A phenylalanine on a helix of flavin reductase from Gemella marks this binding site, where several side chains of a 125-residue nanobody gather around its ring. All structures and binding outcomes here come from computation, and none has been measured.

The target sequence: MFGENKVEINTTKLYYGFPVILVGYKDDKFKYNATTTSSSYTLGNTITICLRSDSCSAKYIKKYREFSVNLPCDNLMTEIEICGFFSNHNKLQQADLPYTIGKYTDTPLIDECFLSLECVVNKIVEDSGYTHIIGEIKRRLVDNKLLSEDGTLLGDKVRTVHFVGDSDKRVYRFLKEETASLGDFVEDGTSSCS

The starting nanobody: DVQLVESGGGLVQPGGSLRLSCAASGFTSRLIIMGWFRQAPGKEREFIGAISLKLGIAYYADSEQGRFTISRDNSKNTLYLQMNSLRPEDTAVYYCAKASPSEWRIDRASDYDYWGQGTLVTVSS

This is the structural model for those sequences.
Amino acid sequence: MFGENKVEINTTKLYYGFPVILVGYKDDKFKYNATTTSSSYTLGNTITICLRSDSCSAKYIKKYREFSVNLPCDNLMTEIEICGFFSNHNKLQQADLPYTIGKYTDTPLIDECFLSLECVVNKIVEDSGYTHIIGEIKRRLVDNKLLSEDGTLLGDKVRTVHFVGDSDKRVYRFLKEETASLGDFVEDGTSSCS
Amino acid sequence: DVQLVESGGGLVQPGGSLRLSCAASGFTSRLIIMGWFRQAPGKEREFIGAISLKLGIAYYADSEQGRFTISRDNSKNTLYLQMNSLRPEDTAVYYCAKASPSEWRIDRASDYDYWGQGTLVTVSS
Repeated sequence: MFGENKVEINTTKLYYGFPVILVGYKDDKFKYNATTTSSSYTLGNTITICLRSDSCSAKYIKKYREFSVNLPCDNLMTEIEICGFFSNHNKLQQADLPYTIGKYTDTPLIDECFLSLECVVNKIVEDSGYTHIIGEIKRRLVDNKLLSEDGTLLGDKVRTVHFVGDSDKRVYRFLKEETASLGDFVEDGTSSCS
Repeated sequence: DVQLVESGGGLVQPGGSLRLSCAASGFTSRLIIMGWFRQAPGKEREFIGAISLKLGIAYYADSEQGRFTISRDNSKNTLYLQMNSLRPEDTAVYYCAKASPSEWRIDRASDYDYWGQGTLVTVSS
């Protein structure tokens, strides 16, 4: 049981459970490439991603002002690591990741990822060796197995990979099958039928 | 007993070649990524490159100019560093190391948790 005996932690990096994503981009050397990151979030029709400023991905996304965001499941752990560790390589080729070019962007949408977003850059903020990219989402694609009959995302079937840890040690966390619906933990009022 | 042992260092003339070896033993966990570093007198350890043992894919420092090649022999749990066209500024102690990355990054000494004792390479006429 947590919550009563917190202590201070001294770290310059804290990953408290961010989804692992593959960012697709146009690359002058390889035409199309991908990179692994985890610092991202969406709000409304926008997404924010963060990349190291010295990376090829940040350089080319600043140049072409387009990118894709692709969500892998845990069956792509080798590909996640290839796209993460091996900069200066054609990572889509080395990971054997088939892709389709976007409808609204000249970016690779990774076919084996269960969700892909086509994004155009709205704003870029450089700070402390990181490039923060705020993009407008132009298109959302998801595997049809993850949609209900009425076109709603089946959140109980989504299985993202998560990056957790601090500056010294990181792990991948995987979602368990157990889910609950929004509102399940709010108690009902007492029935008046007594 | 966990050990990384480099060998193959020595005195070589400028323009010559050397092949360094790194034998790994005593690990209870699977070796996944291994790297080569060097340390010239009075300087910090400098990253040369790394290799994925599973995939055989080598990654080199951005400053590397194609003179060095990293390879492995998984049947003998051995890494190699082939160094060609050696220059006096390549004089250094050369180390192999086992990665223990805390993020998707393998080009810093802090990304490595086990180190060999090093082998000296001297390039001199």

Numbering runs sequentially along each chain rather than by an antibody scheme, making that phenylalanine target F85. Each round mutates the best nanobody so far, called the template.

## Round 1: G56K and S102D

What binding outcome is expected for G56K with S102D, relative to the template?

Binding is likely impaired, so the template stays. Binder G56 in CDR2 has no lasting contact, while S102 in CDR3 hydrogen-bonds with target S167 and R170 and rests against D168. The variant cannot be placed reliably, so contacts cannot show which mutation is responsible.

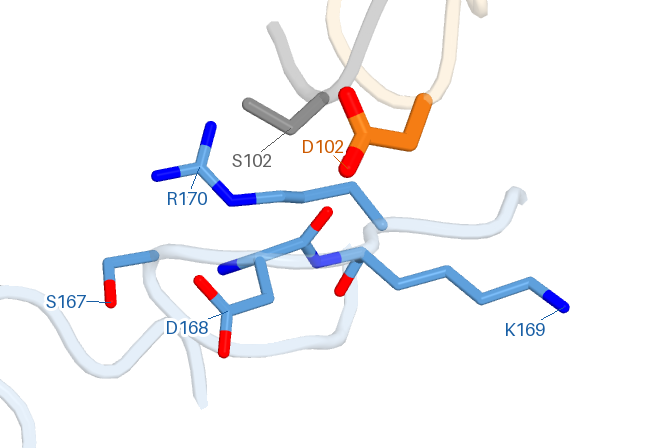
S102D overlaid on the template's pose near target S167, D168 and R170, with the old side chain gray, the new one orange and target residues blue. Dashes in these pictures mark polar contacts in a single prediction; only those that persist from model to model count as bonds in the text.

## Round 2: S52G, E103D and W104F

A colleague thinks S52G, E103D and W104F together weaken binding. Does the prediction agree?

Yes, predicted binding is far poorer, and all are dropped. In the template, S52 touches target F86, E103 forms salt bridges with target K13 and R170, and W104 fills a pocket including target V20, F85, F163 and Y172. No dependable pose emerges. Phenylalanine would fill less space and forfeit tryptophan's hydrogen bond to Y172, though its effect is not isolated.

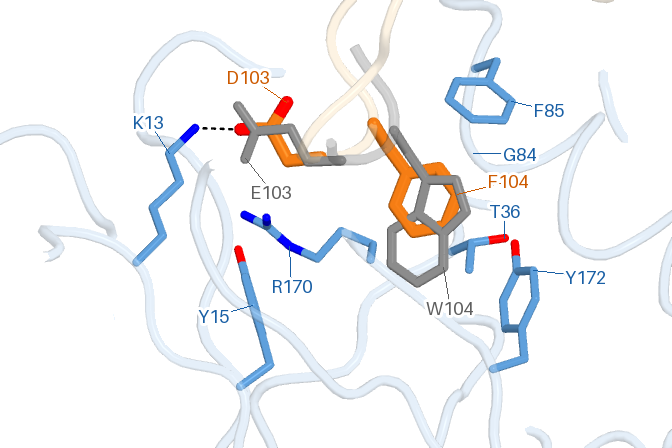
W104F and E103D among target K13, F85, R170 and Y172.

## Round 3: L31D and S102D

Does L31D with S102D help, hurt or make no difference?

The pair is predicted to help and enters the template. The pose shifts: binder D102 leaves serine's partners to form a salt bridge with target R52 and hydrogen bonds with Y130 and Y15. Binder position 31 in CDR1, previously free, now grazes target K169. CDR2 loses target I82, H89 and Q94, but its Y59 gains F85.

S102D also appears in round 1, so its value may depend on its companion mutation or the pose.

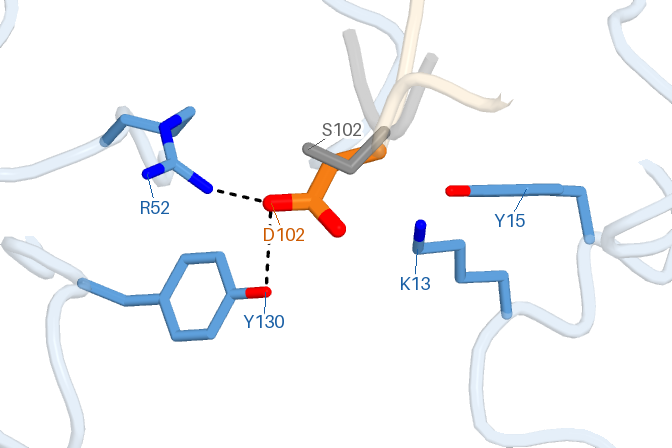
S102D near target Y15, R52 and Y130, with the old binder overlaid on the new pose.

## Round 4: I32V and S110K

Does I32V with S110K enhance affinity over the template?

No, predicted affinity is diminished, and the template stands. Neither side chain at binder position 32 holds a contact, and K110 loses serine's light touch on target R52. The pose moves, separating binder Y59, D62 and S100 from target F85, H89 and K13, respectively. Those losses may outweigh new CDR2 packing against target T78 and I82.

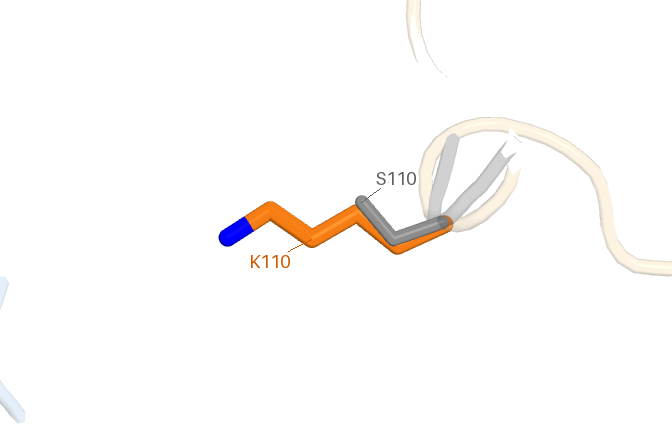
S110K with the old binder overlaid on the new pose and no target residue near enough to draw.

## Round 5: S100A, I106L and R108Y

Up, down or flat: where does binding go with S100A, I106L and R108Y?

Down, by prediction, so none is kept. Binder S100 hydrogen-bonds with target K13 and S167, which alanine merely brushes. Binder L106 preserves the contacts with target F85, and Y108 settles against target S87, which arginine only skims. Binder R105 loses its backbone bond to target G84. The missing hydrogen bonds plausibly cost more than a new salt bridge from binder D111 to target R52 returns.

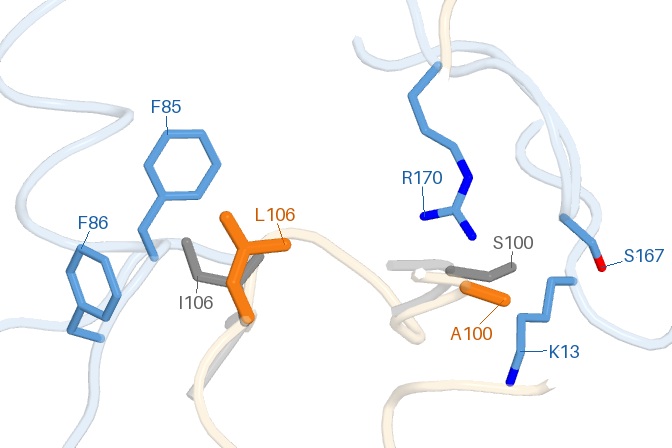
S100A and I106L beside target K13, F85 and S167.

## Round 6: S100I and E103R

Is S100I with E103R affinity-enhancing, affinity-reducing or neutral?

It is strongly affinity-reducing in the model and is discarded. Template E103 hydrogen-bonds with target T37, S38 and S39, whose hydroxyls suit a carboxylate. Arginine is longer and oppositely charged, while isoleucine lacks the hydroxyl that binder S100 offers the backbone of target S167. Either could matter, but the variant's pose is uncertain.

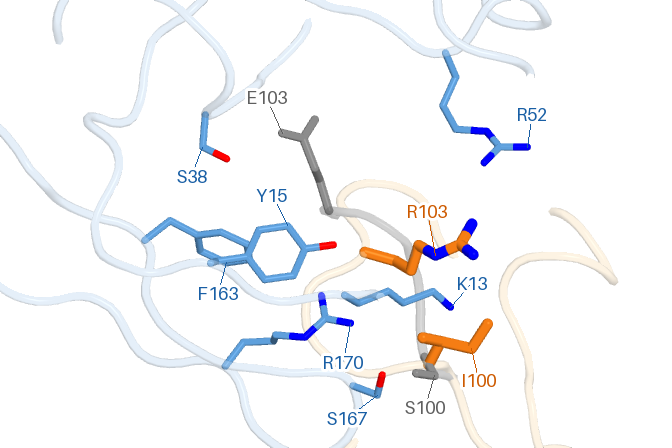
E103R and S100I overlaid on the template's pose near target K13, S38, S167 and R170.

## Round 7: S100Y and W104L

How is S100Y with W104L expected to compare with the template?

Binding is likely much impaired, and the template is unchanged. Leucine can match neither the broad ring of binder W104 nor its hydrogen bond to target Y172. Tyrosine may also crowd the space that binder S100 occupies beside target S167. Without a trustworthy pose, both explanations remain inferences.

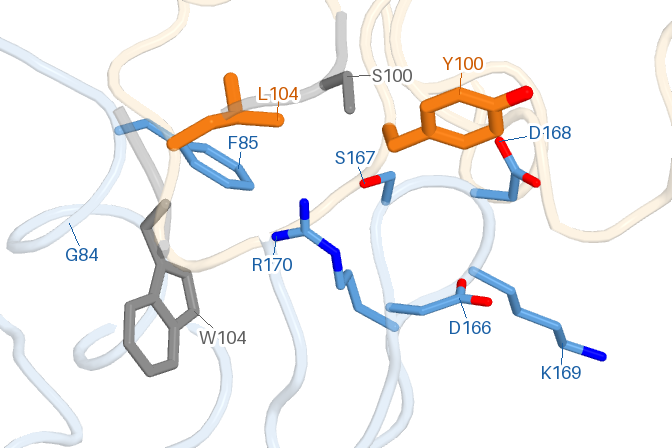
W104L and S100Y overlaid on the template's pose near target G84, F85, S167 and D168.

## Round 8: D102E and S110K

Would the model support or contradict a colleague who expects poorer binding from D102E with S110K?

It supports the colleague: computed binding is far weaker, and the pair is dropped. In the template, D102 pairs with target R52, which binder S110 also grazes. A longer acid and an added positive charge might disturb that arrangement, but no reliable structure is available to confirm it.

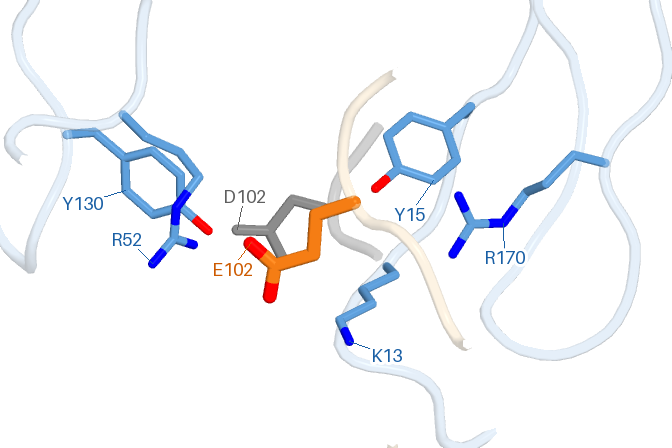
D102E overlaid on the template's pose near target Y15, R52 and Y130.

## Round 9: Y59F and E103Q

How does Y59F with E103Q rate: helpful, harmful or neutral?

It is predicted to be very harmful and is not kept. Binder Y59 lies against target F85 and F86, and phenylalanine retains its ring. Glutamine keeps the length of binder E103 but removes its charge, possibly weakening the bonds to target T37, S38 and S39. The pose is unresolved, and neither mutation is tested alone.

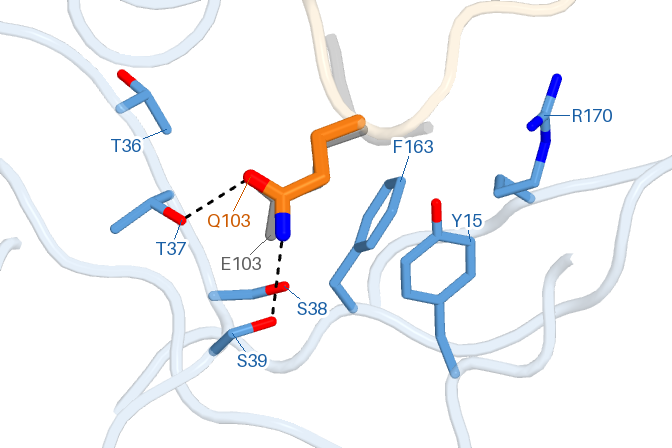
E103Q beside target T37, S38, S39 and R170.

## Round 10: D102E and E103D

Does the D102E and E103D variant show higher affinity than the template?

No, modelled affinity is greatly diminished, so the template remains. Total charge is conserved, yet the variant finds no convincing placement. This suggests that reach matters, with binder D102 spaced for target R52 and Y130, and binder E103 for target T37 through S39.

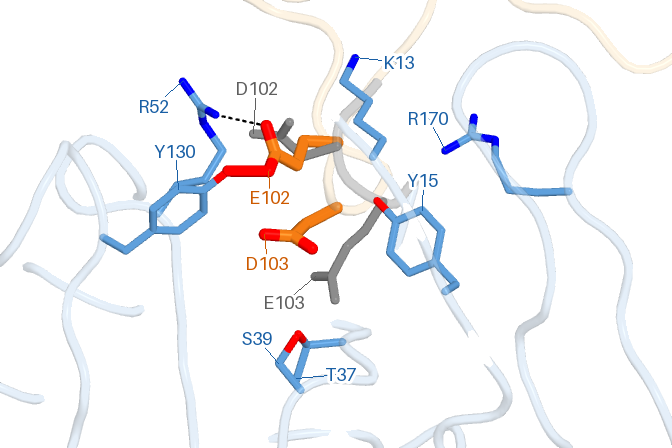
D102E and E103D among target T37, S39, R52 and Y130.

## Round 11: Y59V and E103W

Do Y59V and E103W send binding up, send it down or leave it flat?

Predicted binding goes sharply down, and both are discarded. Valine removes the binder ring that meets target F85 and F86, while tryptophan brings uncharged bulk to the polar site around target S38. Either could spoil the fit, though the model offers no firm pose.

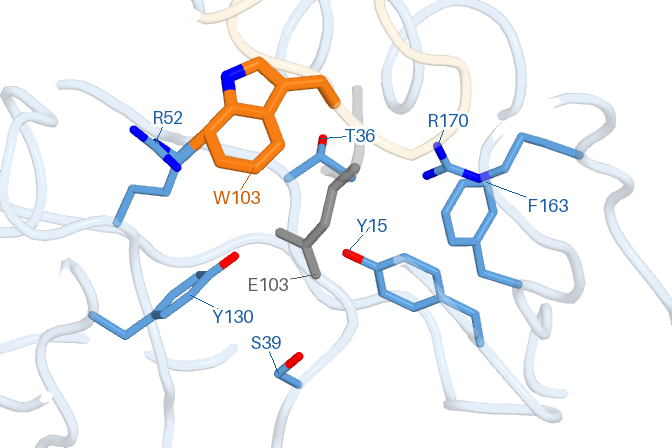
E103W near target Y15, T36, S39 and F163.

## Round 12: M34L and D102E

Does M34L with D102E count as enhancing, reducing or neutral for affinity?

It is predicted to be reducing, so the template holds. Binder position 34 has no stable target contact either way. Binder E102 keeps the hydrogen bonds to target Y15 and Y130 but lies against R52 without a salt bridge, and binder E103 loses target S39. The extra methylene may nudge both acids out of register.

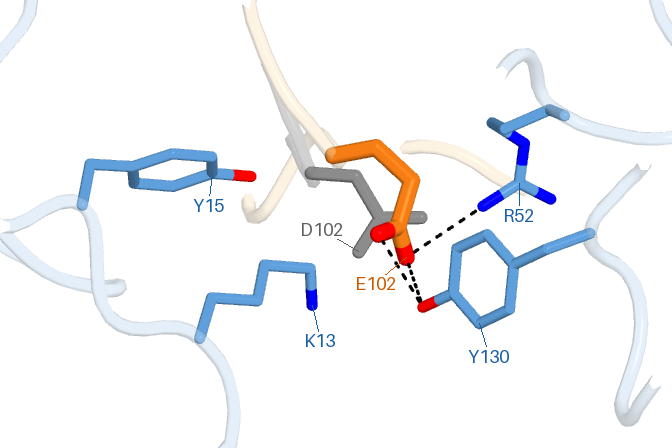
D102E beside target K13, Y15, R52 and Y130.

## Round 13: S52G, R108E and S110K

What is the expected effect of S52G, R108E and S110K on binding?

It is likely improved, and all three join the template. Binder position 52 is out of contact before and after. Where R108 only skims target D54, S87 and N88, E108 hydrogen-bonds to S87. Binder K110 trades serine's glancing contact with target R52 for a salt bridge with D54, and binder K98 gains a bond to target S167.

K110 finds no partner in round 4, so removing the nearby positive R108 may help it engage.

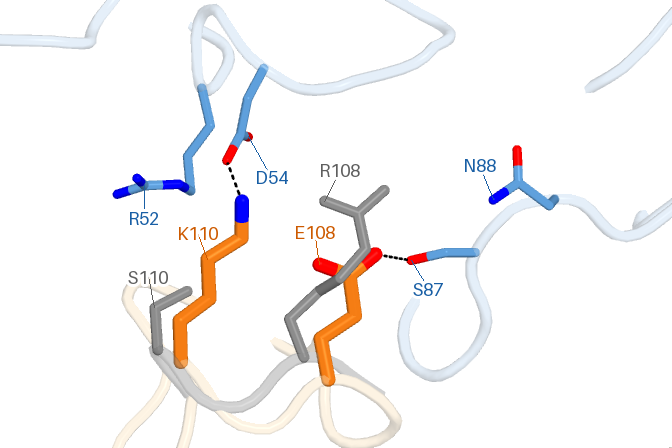
R108E and S110K near target R52, D54, S87 and N88.

## Round 14: W104R and I106V

A colleague bets against W104R with I106V. Is binding predicted to be weaker, stronger or comparable?

Predicted binding is far weaker, so the template stays. Arginine would put a charge into the largely hydrophobic pocket that binder W104 fills among target V20, F85 and F163. Valine trims the side chain that binder I106 lays against F85. The pocket change seems the likelier cause, but no credible pose settles the matter.

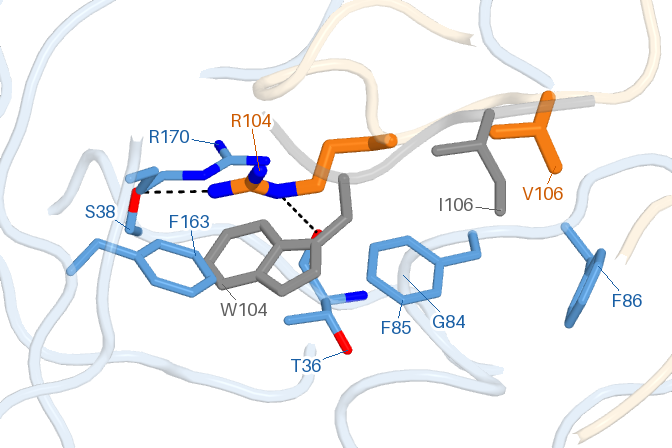
W104R and I106V among target T36, G84, F85 and F163.

## Round 15: D31P, R105S and D107Y

Taken together, do D31P, R105S and D107Y help, hurt or change nothing?

They are predicted to hurt and are dropped. Binder P31 loses aspartate's salt bridge to target K169 and backbone bond to R170. Binder S105 hydrogen-bonds to target R52, relieving a like-charge pairing, but gives up D54 and G84. Binder Y107 touches target S87 without aspartate's hydrogen bonds. Binder D102 also loses its salt bridge and I106 its backbone bond, so the cost is probably distributed.

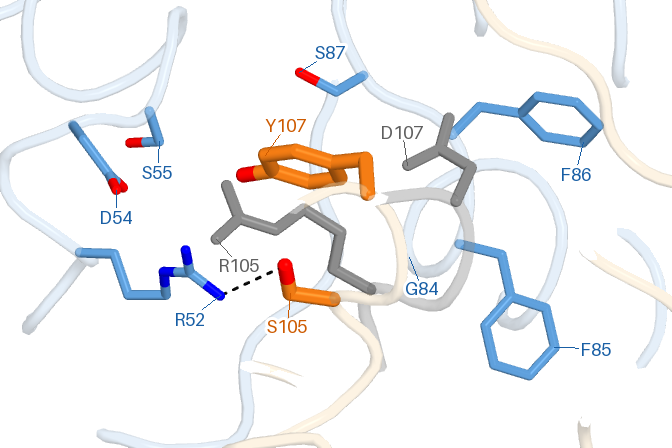
D107Y and R105S beside target R52, D54, G84 and S87.

## Round 16: S29F and I32V

Is affinity enhanced by S29F with I32V?

Yes, computed affinity is enhanced, and both carry forward. Binder V32 nestles against target D168, which isoleucine hardly reaches, while F29 loses serine's faint contact with target K169. Binder K98 loses its bond to target S167. The closer packing may contribute, but V32 makes no such contact in round 4, so any benefit appears to depend on context.

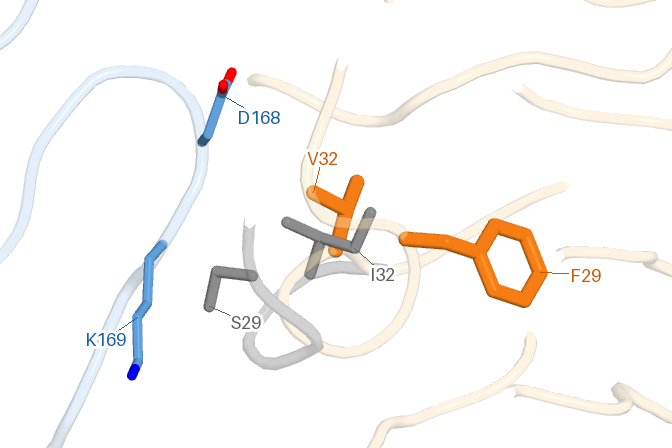
I32V and S29F near target D168 and K169.

## Round 17: R30S and L53P

With R30S and L53P, is binding up, down or flat?

Predicted binding is up, and this variant becomes the template. Neither binder position, in CDR1 and CDR2 respectively, holds a target contact before or after, and binder D31 loses its salt bridge to target K169. The contacts do not explain the gain.

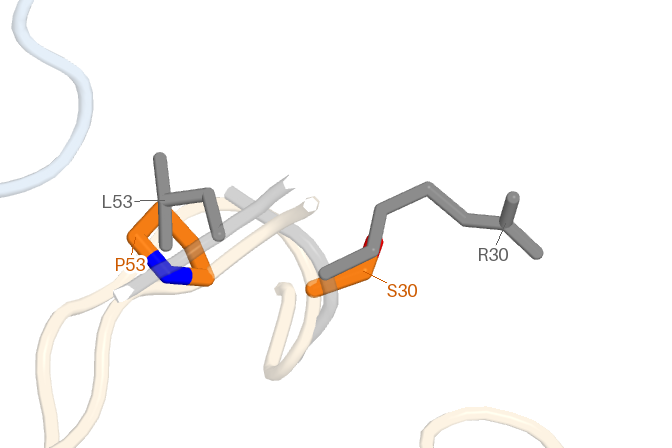
R30S and L53P, with no target residue close enough to show.

## Round 18: E103D and I106Q

Which class fits E103D with I106Q: affinity-enhancing, affinity-reducing or neutral?

The prediction is affinity-reducing, and neither is kept. Binder D103 loses glutamate's hydrogen bonds to target T37, S38 and S39, apparently falling short, and only brushes Y15, F163 and R170. Binder Q106 still meets target F85 but without the backbone bond. A new salt bridge from binder D102 to target K13 does not seem to compensate.

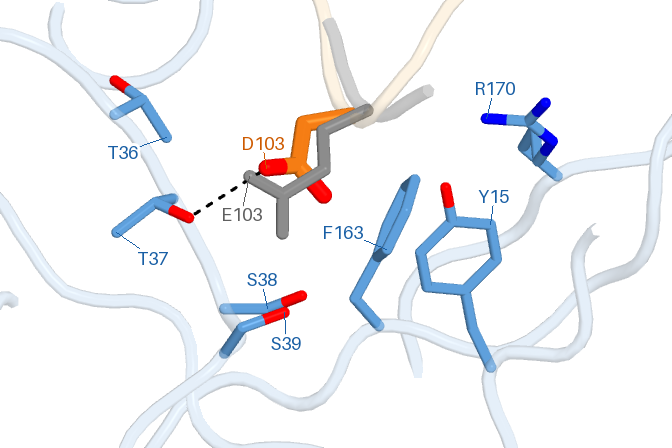
E103D near target Y15, T37, S38, S39 and R170.

## The final design

The best design comes from round 17 and carries S29F, R30S, L31D, I32V, S52G, L53P, S102D, R108E and S110K. It is predicted to bind far better than the starting nanobody, with a confidently modelled interface.

Its sequence: DVQLVESGGGLVQPGGSLRLSCAASGFTFSDVIMGWFRQAPGKEREFIGAIGPKLGIAYYADSEQGRFTISRDNSKNTLYLQMNSLRPEDTAVYYCAKASPDEWRIDEAKDYDYWGQGTLVTVSS

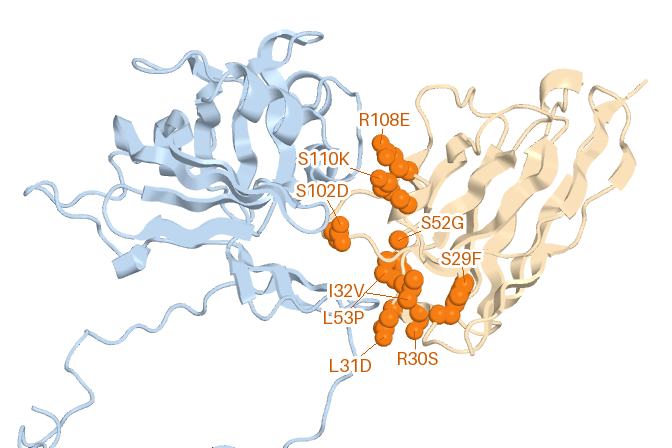
The final complex, with the target pale blue, the binder pale orange and side chains that differ from the start as orange spheres.

## What this target wants

The predictions favor an interface carried by CDR3. At its core, binder position 104 takes a tryptophan for the pocket lined by target V20, F85, F163 and Y172. Position 103 takes a glutamate long enough to reach target T37 through S39, and 102 a shorter aspartate beside target R52 and Y130.

Around that core, they favor a small hydroxyl side chain at binder position 100, and binder Y59 and I106 against target F85. Binder R105 and K110 supply positive charges for target D54, while binder D107 and E108 hydrogen-bond with target S87. In CDR1, D31 and V32 rest against target K169 and D168.

The predictions argue against replacing binder S100, E103 or W104, or lengthening D102, even where the substitution looks conservative. Because every round combines mutations, these preferences are best supported where several different variants point the same way.